# Recognizing a helical surface on an Hsp70 protein

A helix ties up most of its backbone in internal hydrogen bonds, so a binder must recognize it largely through side chains. On this target, a segment of an Hsp70 family protein from Campylobacterales, nonpolar side chains lay among amides and charges. The problem was to cover the former without depriving the latter of polar partners.

Target sequence: GLSDSEIEKMVKDAELHKEEDARKKEVIEARNQADSLAHQTQKSLDEHKTNLNENDANEIQNAINALKECVKNDNATKVELEDKTKLLAQAAQKLGEAMANKNNAEQPKKKDDDVIDAEVE

Starting binder, a nanobody: QVQLVEYGGGSVQAGGYLRLSCVASGSISEFFSVGWYRQAPGKERELVASIFFFGLTLYADSVKGRFTISRDNAKNTVYLQMNSLKPEDTAVYYCAALDFGPGGKLYWGQGTQVTVSS

Co-folded model of the target and the binder:
């Protein structure tokens, strides 16, 4: 049979392998999220580009391109993918706000007489 | 067409907690993102937190570690758990849903007041 030291090494090796698999899974998940966001934001930008000023459209396109390049980089880290995903997500949120302003000139307004609604919940 | 209704606002002491709910009249899984904005008196409306269709969450720096956004697609509801509340968190909180479909829109709720007293 195996000695105590051999068993201990096998347990330690299995733990390291499990940790490596977890890290690989995290990068794969980050890459998939980044790819999904880039795809969906590109689709929305293409559909709504005529409703945006040129500078806003270019900024969003640049963020999409930067994230796509990061996704193509086999050596991209989880942190790099997540950072660029967050930047594009922020830009996409602003795109949505800009579309809302263009299509509907209104945004929620604070009305003193009904803001709290005086309702007790 | 899509309606959003906020629940859970109120008054609490500093250090307290509240949980806001945003209930949608339709499926929230169709939205690109659903988020919470807030507007304090005399200030511009600001994004507090947002959750995207694929699960990514964004938070304003001022609420990181204290607020948590989550969703329940089966209930068409997005939640904002607000812990360790500060007087600076006093504002009207609005739910907003971003639809990137044809004719894309940002839908707004009517807002719910959160007041944090020192």
């Amino acid at each position: 049979g195996l000695s105590d030291s051999e068993i201990e090494k096998m347990v330690k090796d299995a733990e390291l392998h499990k940790e490596e698999d977890a890290r690989k899974k995290e990068v794969i998940e980050a890459r998939n999220q980044a790819d999904s966001l880039a795809h969906q934001t590109q689709k929305s930008l293409d559909e709504h580009k005529t409703n945006l000023n040129e500078n806003d459209a270019n900024e969003i396109q640049n963020a999409i391109n930067a994230l796509k390049e990061c996704v193509k980089n086999d050596n991209a880290t989880k942190v790099e993918l997540e950072d660029k995903t967050k930047l594009l997500a922020q830009a996409a949120q602003k795109l949505g706000e800009a579309m809302a302003n263009k299509n509907n000139a209104e945004q929620p307004k604070k009305k003193d007489d009904d803001v709290i609604d005086a309702e007790v919940e | 067409q899509v309606q959003l209704v906020e629940y859970g606002g109120g008054s609490v002491q500093a250090g307290g907690y509240l949980r806001l709910s945003c209930v949608a009249s339709g499926s929230i899984s169709e939205f690109f993102s659903v988020g919470w904005y807030r507007q304090a008196p005399g200030k511009e409306r600001e994004l507090v937190a947002s959750i995207f269709f694929f699960g990514l969450t964004l938070y304003a720096d001022s609420v990181k570690g204290r607020f948590t956004i989550s969703r329940d697609n089966a209930k068409n509801t997005v939640y904002l758990q607000m812990n360790s509340l500060k007087p600076e968190d006093t504002a009207v909180y609005y739910c907003a849903a971003l639809d990137f479909g044809p004719g894309g829109k940002l839908y707004w709720g009517q807002g719910t007041q959160v007041t944090v007293s020192s």

Nothing here was made or assayed; all structures and binding effects are predictions. Residues are numbered sequentially along each chain, not by an antibody scheme. Each variant was built on and compared with the parent sequence, the best design up to that point.

## 1. Binder positions 56 and 101

The first variant had proline in place of Leu56, which grazed target Thr85 and Ala89, and arginine in place of Gly101, which grazed target Glu47 and His48. It was predicted to bind worse and was dropped. Neither newcomer held a steady contact, and the binder shifted, losing its Ser33 hydrogen bond to target Gln93. Proline may have distorted CDR2, though its effect was not isolated.

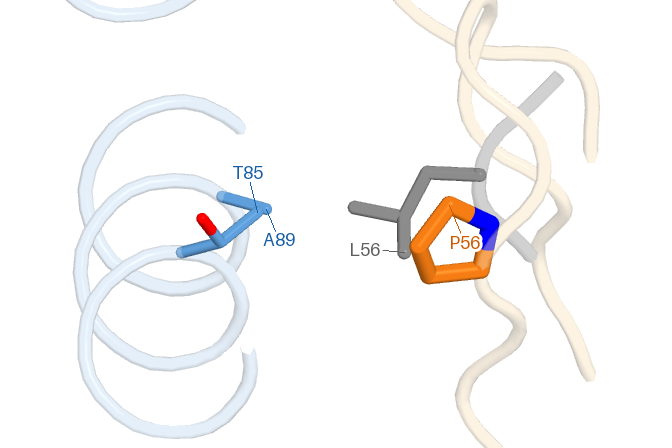
Proline in place of Leu56 near target Thr85 and Ala89, with the old side chain gray, the new one orange and target residues blue. Each close-up shows one of several predicted models, with close polar atoms joined by dashes; the text counts only contacts that most of the models share.

## 2. Binder positions 52 and 106

Tyrosine went in place of Phe52, which rested on target Ala89, and glutamate in place of Leu106, which covered target Ala100. Predicted affinity decreased sharply, and the parent sequence stayed. No reliable binding arrangement emerged. Both substitutions brought polar groups to nonpolar contacts, so either could have been responsible.

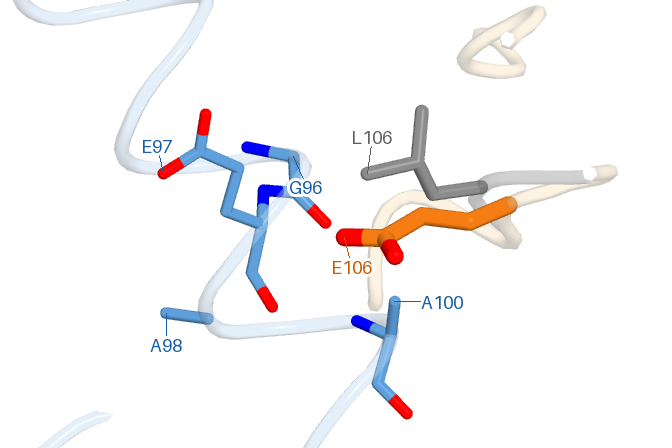
Glutamate in place of Leu106, overlaid on the earlier pose, near target Glu97 and Ala100.

## 3. Binder positions 54 and 56

This variant carried arginine in place of Phe54, which lay against target Gln33 and Leu37, and asparagine in place of Leu56, at the edge of target Thr85 and Ala89. The pair was expected to hurt badly and was discarded. The model could not place the binder with confidence, leaving the cause unresolved.

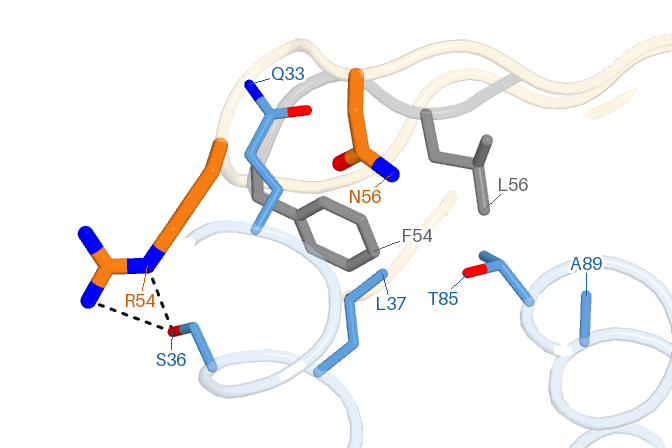
Arginine in place of Phe54 and asparagine in place of Leu56, near target Gln33, Leu37 and Thr85.

## 4. Binder positions 32 and 101

Phe32 sat against target Leu37, Gln40 and Ala92, while Gly101 skimmed target Glu47 and His48. With tyrosine in place of Phe32 and serine in place of Gly101, the modelled interaction got much weaker, and neither was kept. Without a trustworthy complex, no contact could explain the loss.

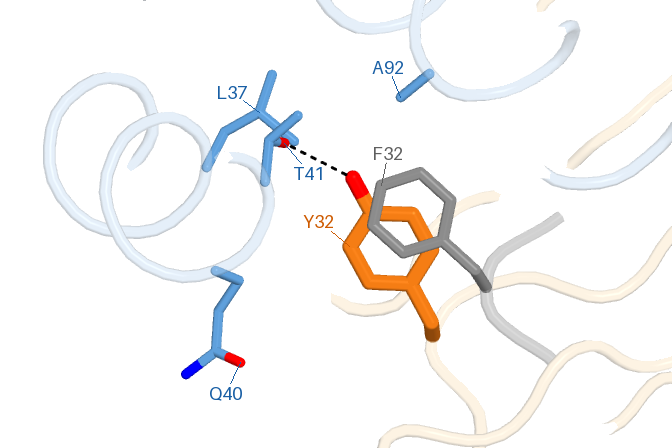
Tyrosine in place of Phe32, near target Leu37, Gln40, Thr41 and Ala92.

## 5. Binder positions 54 and 101

Asparagine in place of Phe54, the ring against target Gln33 and Leu37, was combined with arginine in place of Gly101, beside target Glu47 and His48. The variant was predicted to bind better and became the parent sequence. Asn54 hydrogen-bonded to the backbone of target Gln33, and binder Phe53 took up contact with target Leu37. Arg101 only brushed the target, so the CDR2 rearrangement seemed the likelier, though unproven, cause.

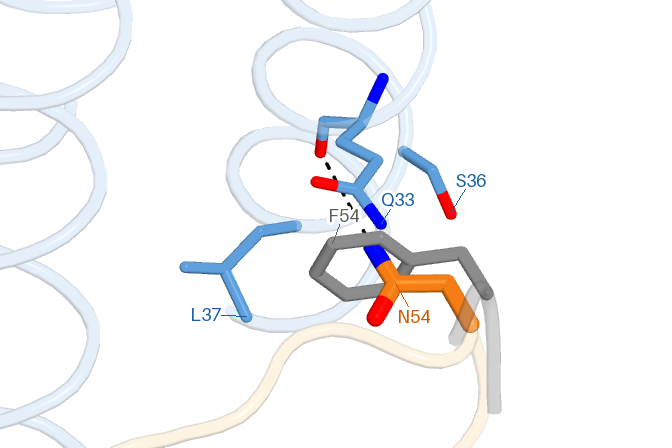
Asparagine in place of Phe54, near target Gln33, Ser36 and Leu37.

## 6. Binder positions 53 and 105

Next came asparagine in place of Phe53, which covered target Ser36, Leu37 and Gln40, and tryptophan in place of Lys105, which had no stable partner. These were expected to reduce affinity greatly and were rejected. Asn53 hydrogen-bonded to target Gln33 and Trp105 reached target His48 and Met99, but the binder moved, breaking hydrogen bonds to target Gln93 and Glu97. The new contacts apparently could not replace those and the lost ring.

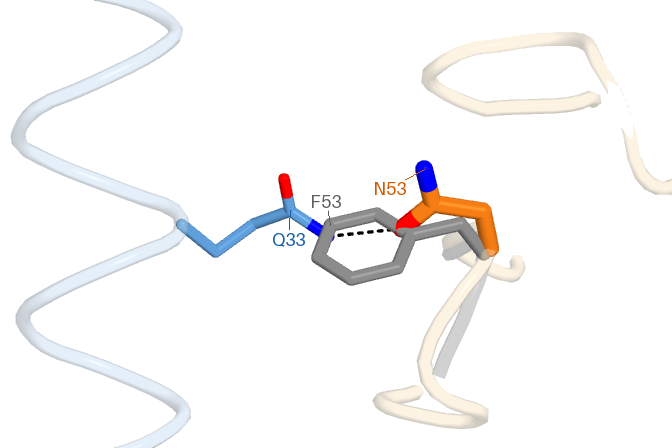
Asparagine in place of Phe53 near target Gln33, with the old binder overlaid on the new pose.

## 7. Binder position 106

Arginine was tried in place of Leu106, which touched target Glu97 and Ala100. Predicted affinity decreased, so leucine remained. Arginine still leaned on Glu97 but formed no salt bridge and left Ala100, whose methyl group probably suited a nonpolar partner better.

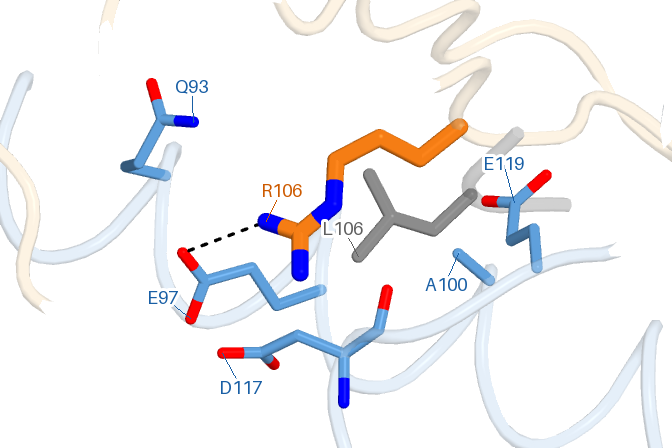
Arginine in place of Leu106, near target Glu97 and Ala100.

## 8. Binder positions 101 and 104

Glycine returned in place of Arg101, which grazed target Glu47 and His48, alongside methionine in place of Gly104, which grazed target His48. Predicted affinity was essentially unchanged, and the parent sequence stood. Met104 lay against target His48 and Met99, and the Gly101 backbone hydrogen-bonded to that histidine. Binder Phe100 traded target Leu95 for Ala92; gains and losses may have cancelled.

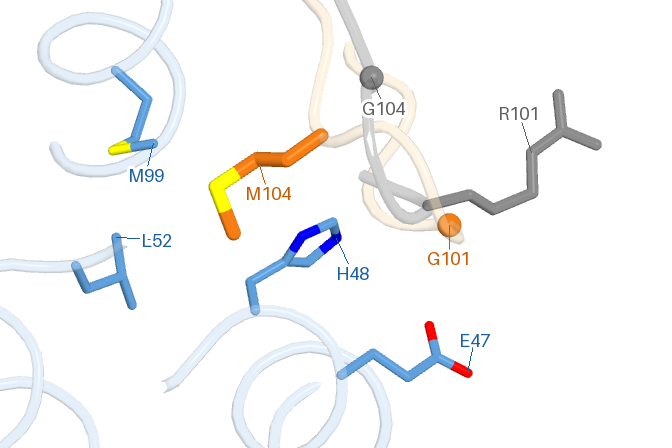
Methionine in place of Gly104 and glycine in place of Arg101, near target Glu47, His48 and Met99.

## 9. Binder position 52

Glycine in place of Phe52 removed a ring that now contacted target Leu37 and Ala89. The variant was predicted to bind far worse and was set aside. No convincing complex formed, suggesting that the ring helped seat CDR2 across the helices.

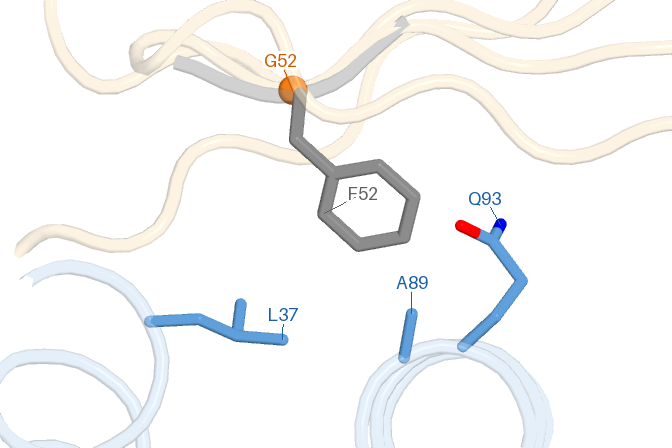
Glycine in place of Phe52, overlaid on the earlier pose, near target Leu37 and Ala89.

## 10. Binder positions 33 and 52

Threonine stood in place of Ser33, a hydrogen-bond partner of target Gln93, and isoleucine in place of Phe52, over target Leu37 and Ala89. The modelled interaction weakened greatly, and both were abandoned. Thr33 kept the bond, but Ile52 reached only Ala89, and in the shifted complex binder Phe32 left target Gln40. Two β-branched side chains may have fitted poorly despite their conservative chemistry.

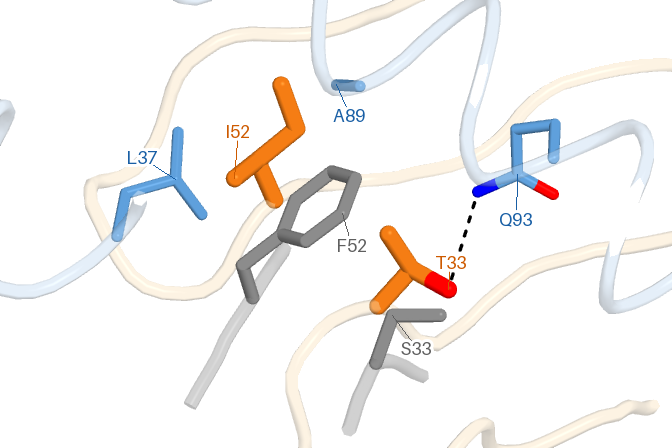
Isoleucine in place of Phe52 and threonine in place of Ser33, near target Leu37, Ala89 and Gln93.

## 11. Binder positions 58 and 103

Leu58 spanned target Lys86, Ala89 and Gln90, whereas Gly103 lightly met target His48. Glycine in place of Leu58 with leucine in place of Gly103 was expected to hurt severely and went no further. The binder's placement became uncertain. Losing the broad Leu58 contact was a plausible cause, although crowding at 103 could not be excluded.

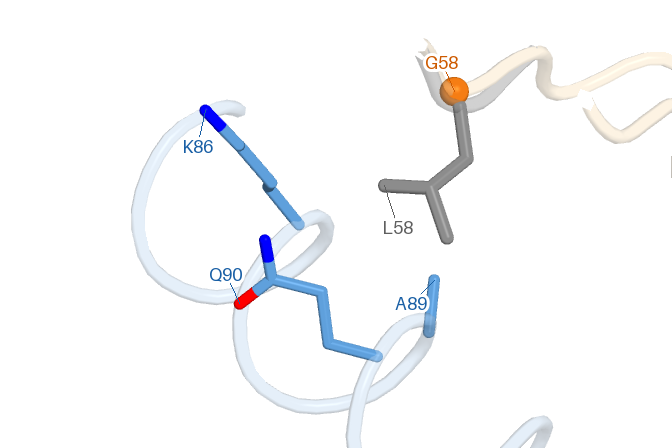
Glycine in place of Leu58, overlaid on the earlier pose, near target Lys86, Ala89 and Gln90.

## 12. Binder positions 102 and 104

Arginine went in place of Pro102, which rested on target Glu47, and valine in place of Gly104, at the fringe of target His48. Together they were expected to enhance affinity, and both entered the parent sequence. The binder resettled with Val104 against target His48, Gly96 and Met99, its backbone hydrogen-bonded to target Asn103. Arg102 found no lasting partner. Added nonpolar burial offered an explanation, but the substitutions were not separated.

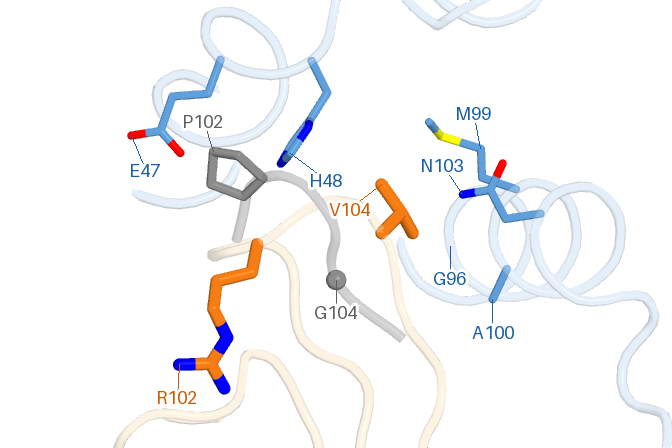
Valine in place of Gly104 and arginine in place of Pro102, near target Glu47, His48, Met99 and Asn103.

## 13. Binder positions 52 and 56

This variant had tryptophan in place of Phe52, on target Ala89, and isoleucine in place of Leu56, on target Thr85. Predicted affinity fell steeply, so the parent sequence was retained. No dependable docking was found. Both positions stayed hydrophobic, which pointed to shape, perhaps the larger indole, as the difficulty.

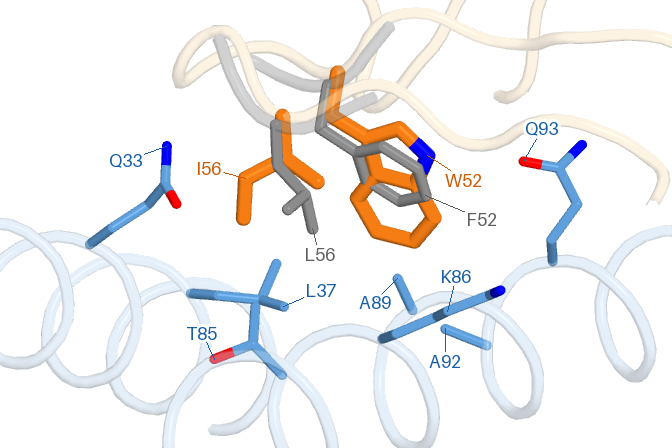
Tryptophan in place of Phe52 and isoleucine in place of Leu56, near target Thr85 and Ala89.

## 14. Binder position 33

Leucine in place of Ser33 removed the hydroxyl that hydrogen-bonded to target Gln93. The variant was predicted to bind worse, and serine was kept. Leucine merely pressed against Gln93, and the binder shifted, drawing its Leu98 off that residue. The amide evidently preferred a small polar partner here.

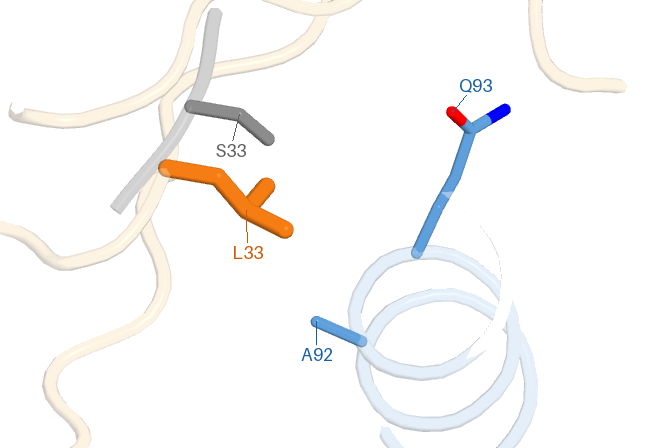
Leucine in place of Ser33, near target Ala92 and Gln93.

## 15. Binder position 54

Tyrosine was introduced in place of Asn54, which hydrogen-bonded to the backbone of target Gln33. It was expected to reduce affinity markedly and was not adopted. The ring settled on target Thr85 instead, and binder Phe53 lost target Ser36 and Leu37. Asparagine had probably helped position its neighbor.

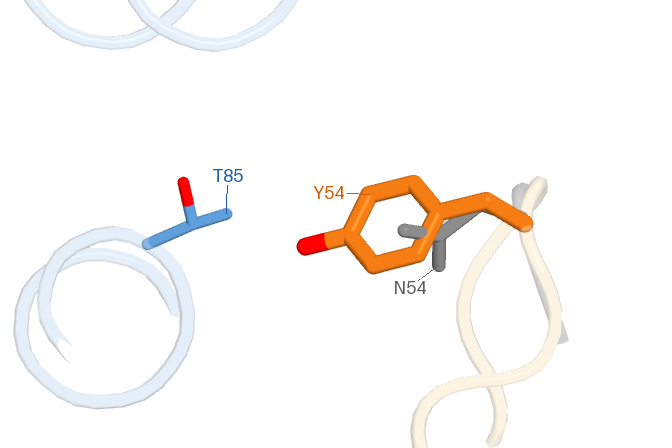
Tyrosine in place of Asn54 near target Thr85, with the old binder overlaid on the new pose.

## 16. Binder positions 32 and 98

Leucine in place of Phe32, then against target Gln40 and Ala92, accompanied glycine in place of Leu98, against target Gln93 and Gly96. The modelled interaction got far weaker, and the variant was dropped. It yielded no credible complex, perhaps because shrinking two central side chains left too much space unfilled.

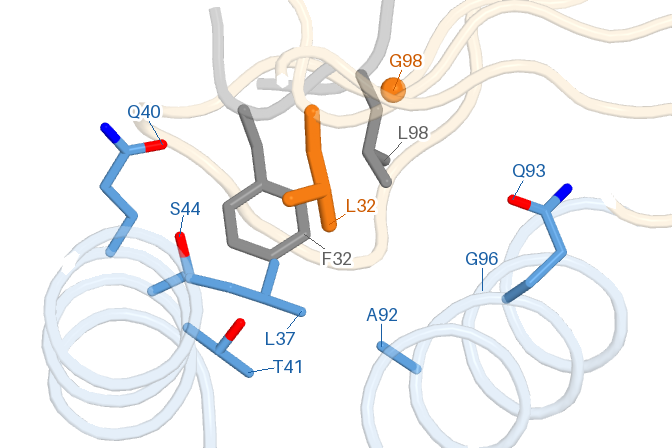
Leucine in place of Phe32 and glycine in place of Leu98, near target Gln40, Ala92, Gln93 and Gly96.

## 17. Binder position 103

Threonine went in place of Gly103, which only brushed target His48. Predicted affinity increased, and this variant became the parent sequence. Threonine touched the histidine just as lightly, so direct contact did not explain the gain. Binder Phe100 gained target Met99 and moved its backbone hydrogen bond from target His48 to Ser44, suggesting an effect on CDR3 conformation.

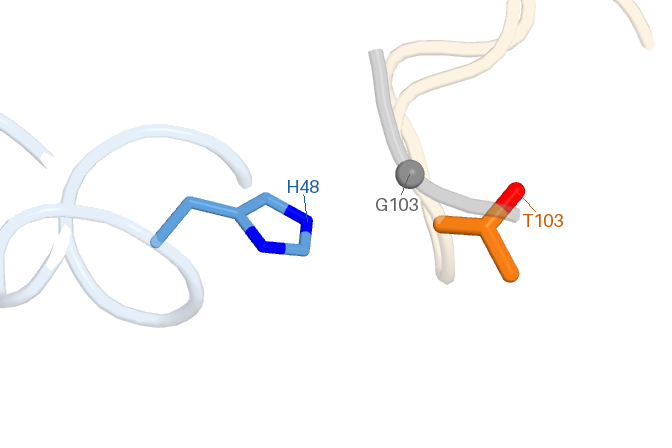
Threonine in place of Gly103, near target His48.

## 18. Binder positions 32 and 55

Tyrosine in place of Phe32, which contacted target Leu37, Gln40 and Ala92, was paired with glutamine in place of Gly55, which skimmed target Gln33. The variant was predicted to bind about equally well, and the parent sequence stayed. Tyr32 lost Leu37 but hydrogen-bonded to target Thr41, possibly an even trade; Gln55 remained peripheral. Tyrosine could therefore fit in this background, and was not necessarily what undermined variant 4.

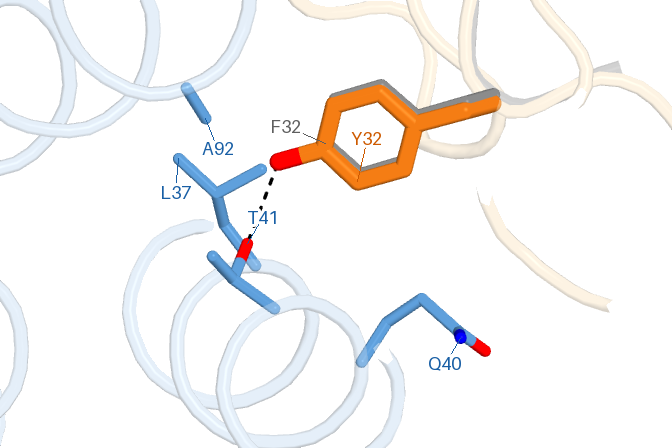
Tyrosine in place of Phe32, near target Leu37, Gln40, Thr41 and Ala92.

## The resulting design

Variant 17 was the best overall, with a confidently modelled interface and far stronger predicted binding than the starting nanobody. It carried Asn54, Arg101, Arg102, Thr103 and Val104.

Final sequence: QVQLVEYGGGSVQAGGYLRLSCVASGSISEFFSVGWYRQAPGKERELVASIFFNGLTLYADSVKGRFTISRDNAKNTVYLQMNSLKPEDTAVYYCAALDFRRTVKLYWGQGTQVTVSS

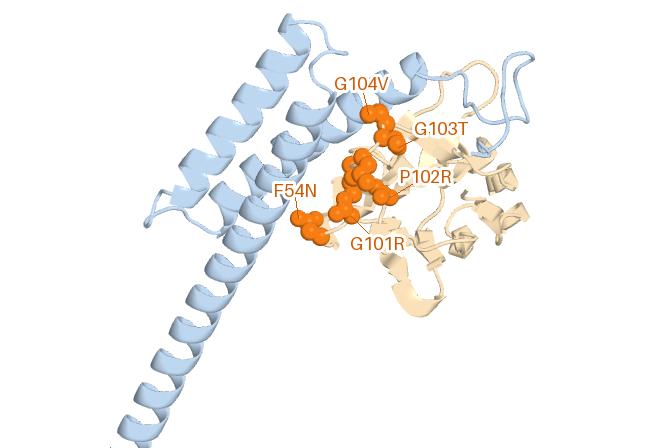
The whole final complex, with the target pale blue, the binder pale orange and side chains that differ from the start as orange spheres.

## What the target wants from a binder

The predictions favored aromatic rings at binder positions 32, 52 and 53, covering target Leu37, Gln40, Ala89 and Ala92, with leucines at 58 and 98 alongside. Position 52 appeared especially demanding: every variant that replaced its phenylalanine fared much worse, although only glycine was tried alone. In CDR3, Phe100 and Val104 supplied nonpolar cover for target His48 and Met99, supported by threonine at 103.

The favored polar contacts came from binder Ser33, Tyr37 and Ser50 around target Gln93, from Asn54 at the backbone of target Gln33, and from Arg101 at target Gln40. The predictions argued against removing the central hydrophobic side chains, putting leucine at 33 or tyrosine at 54, and placing charge at 106.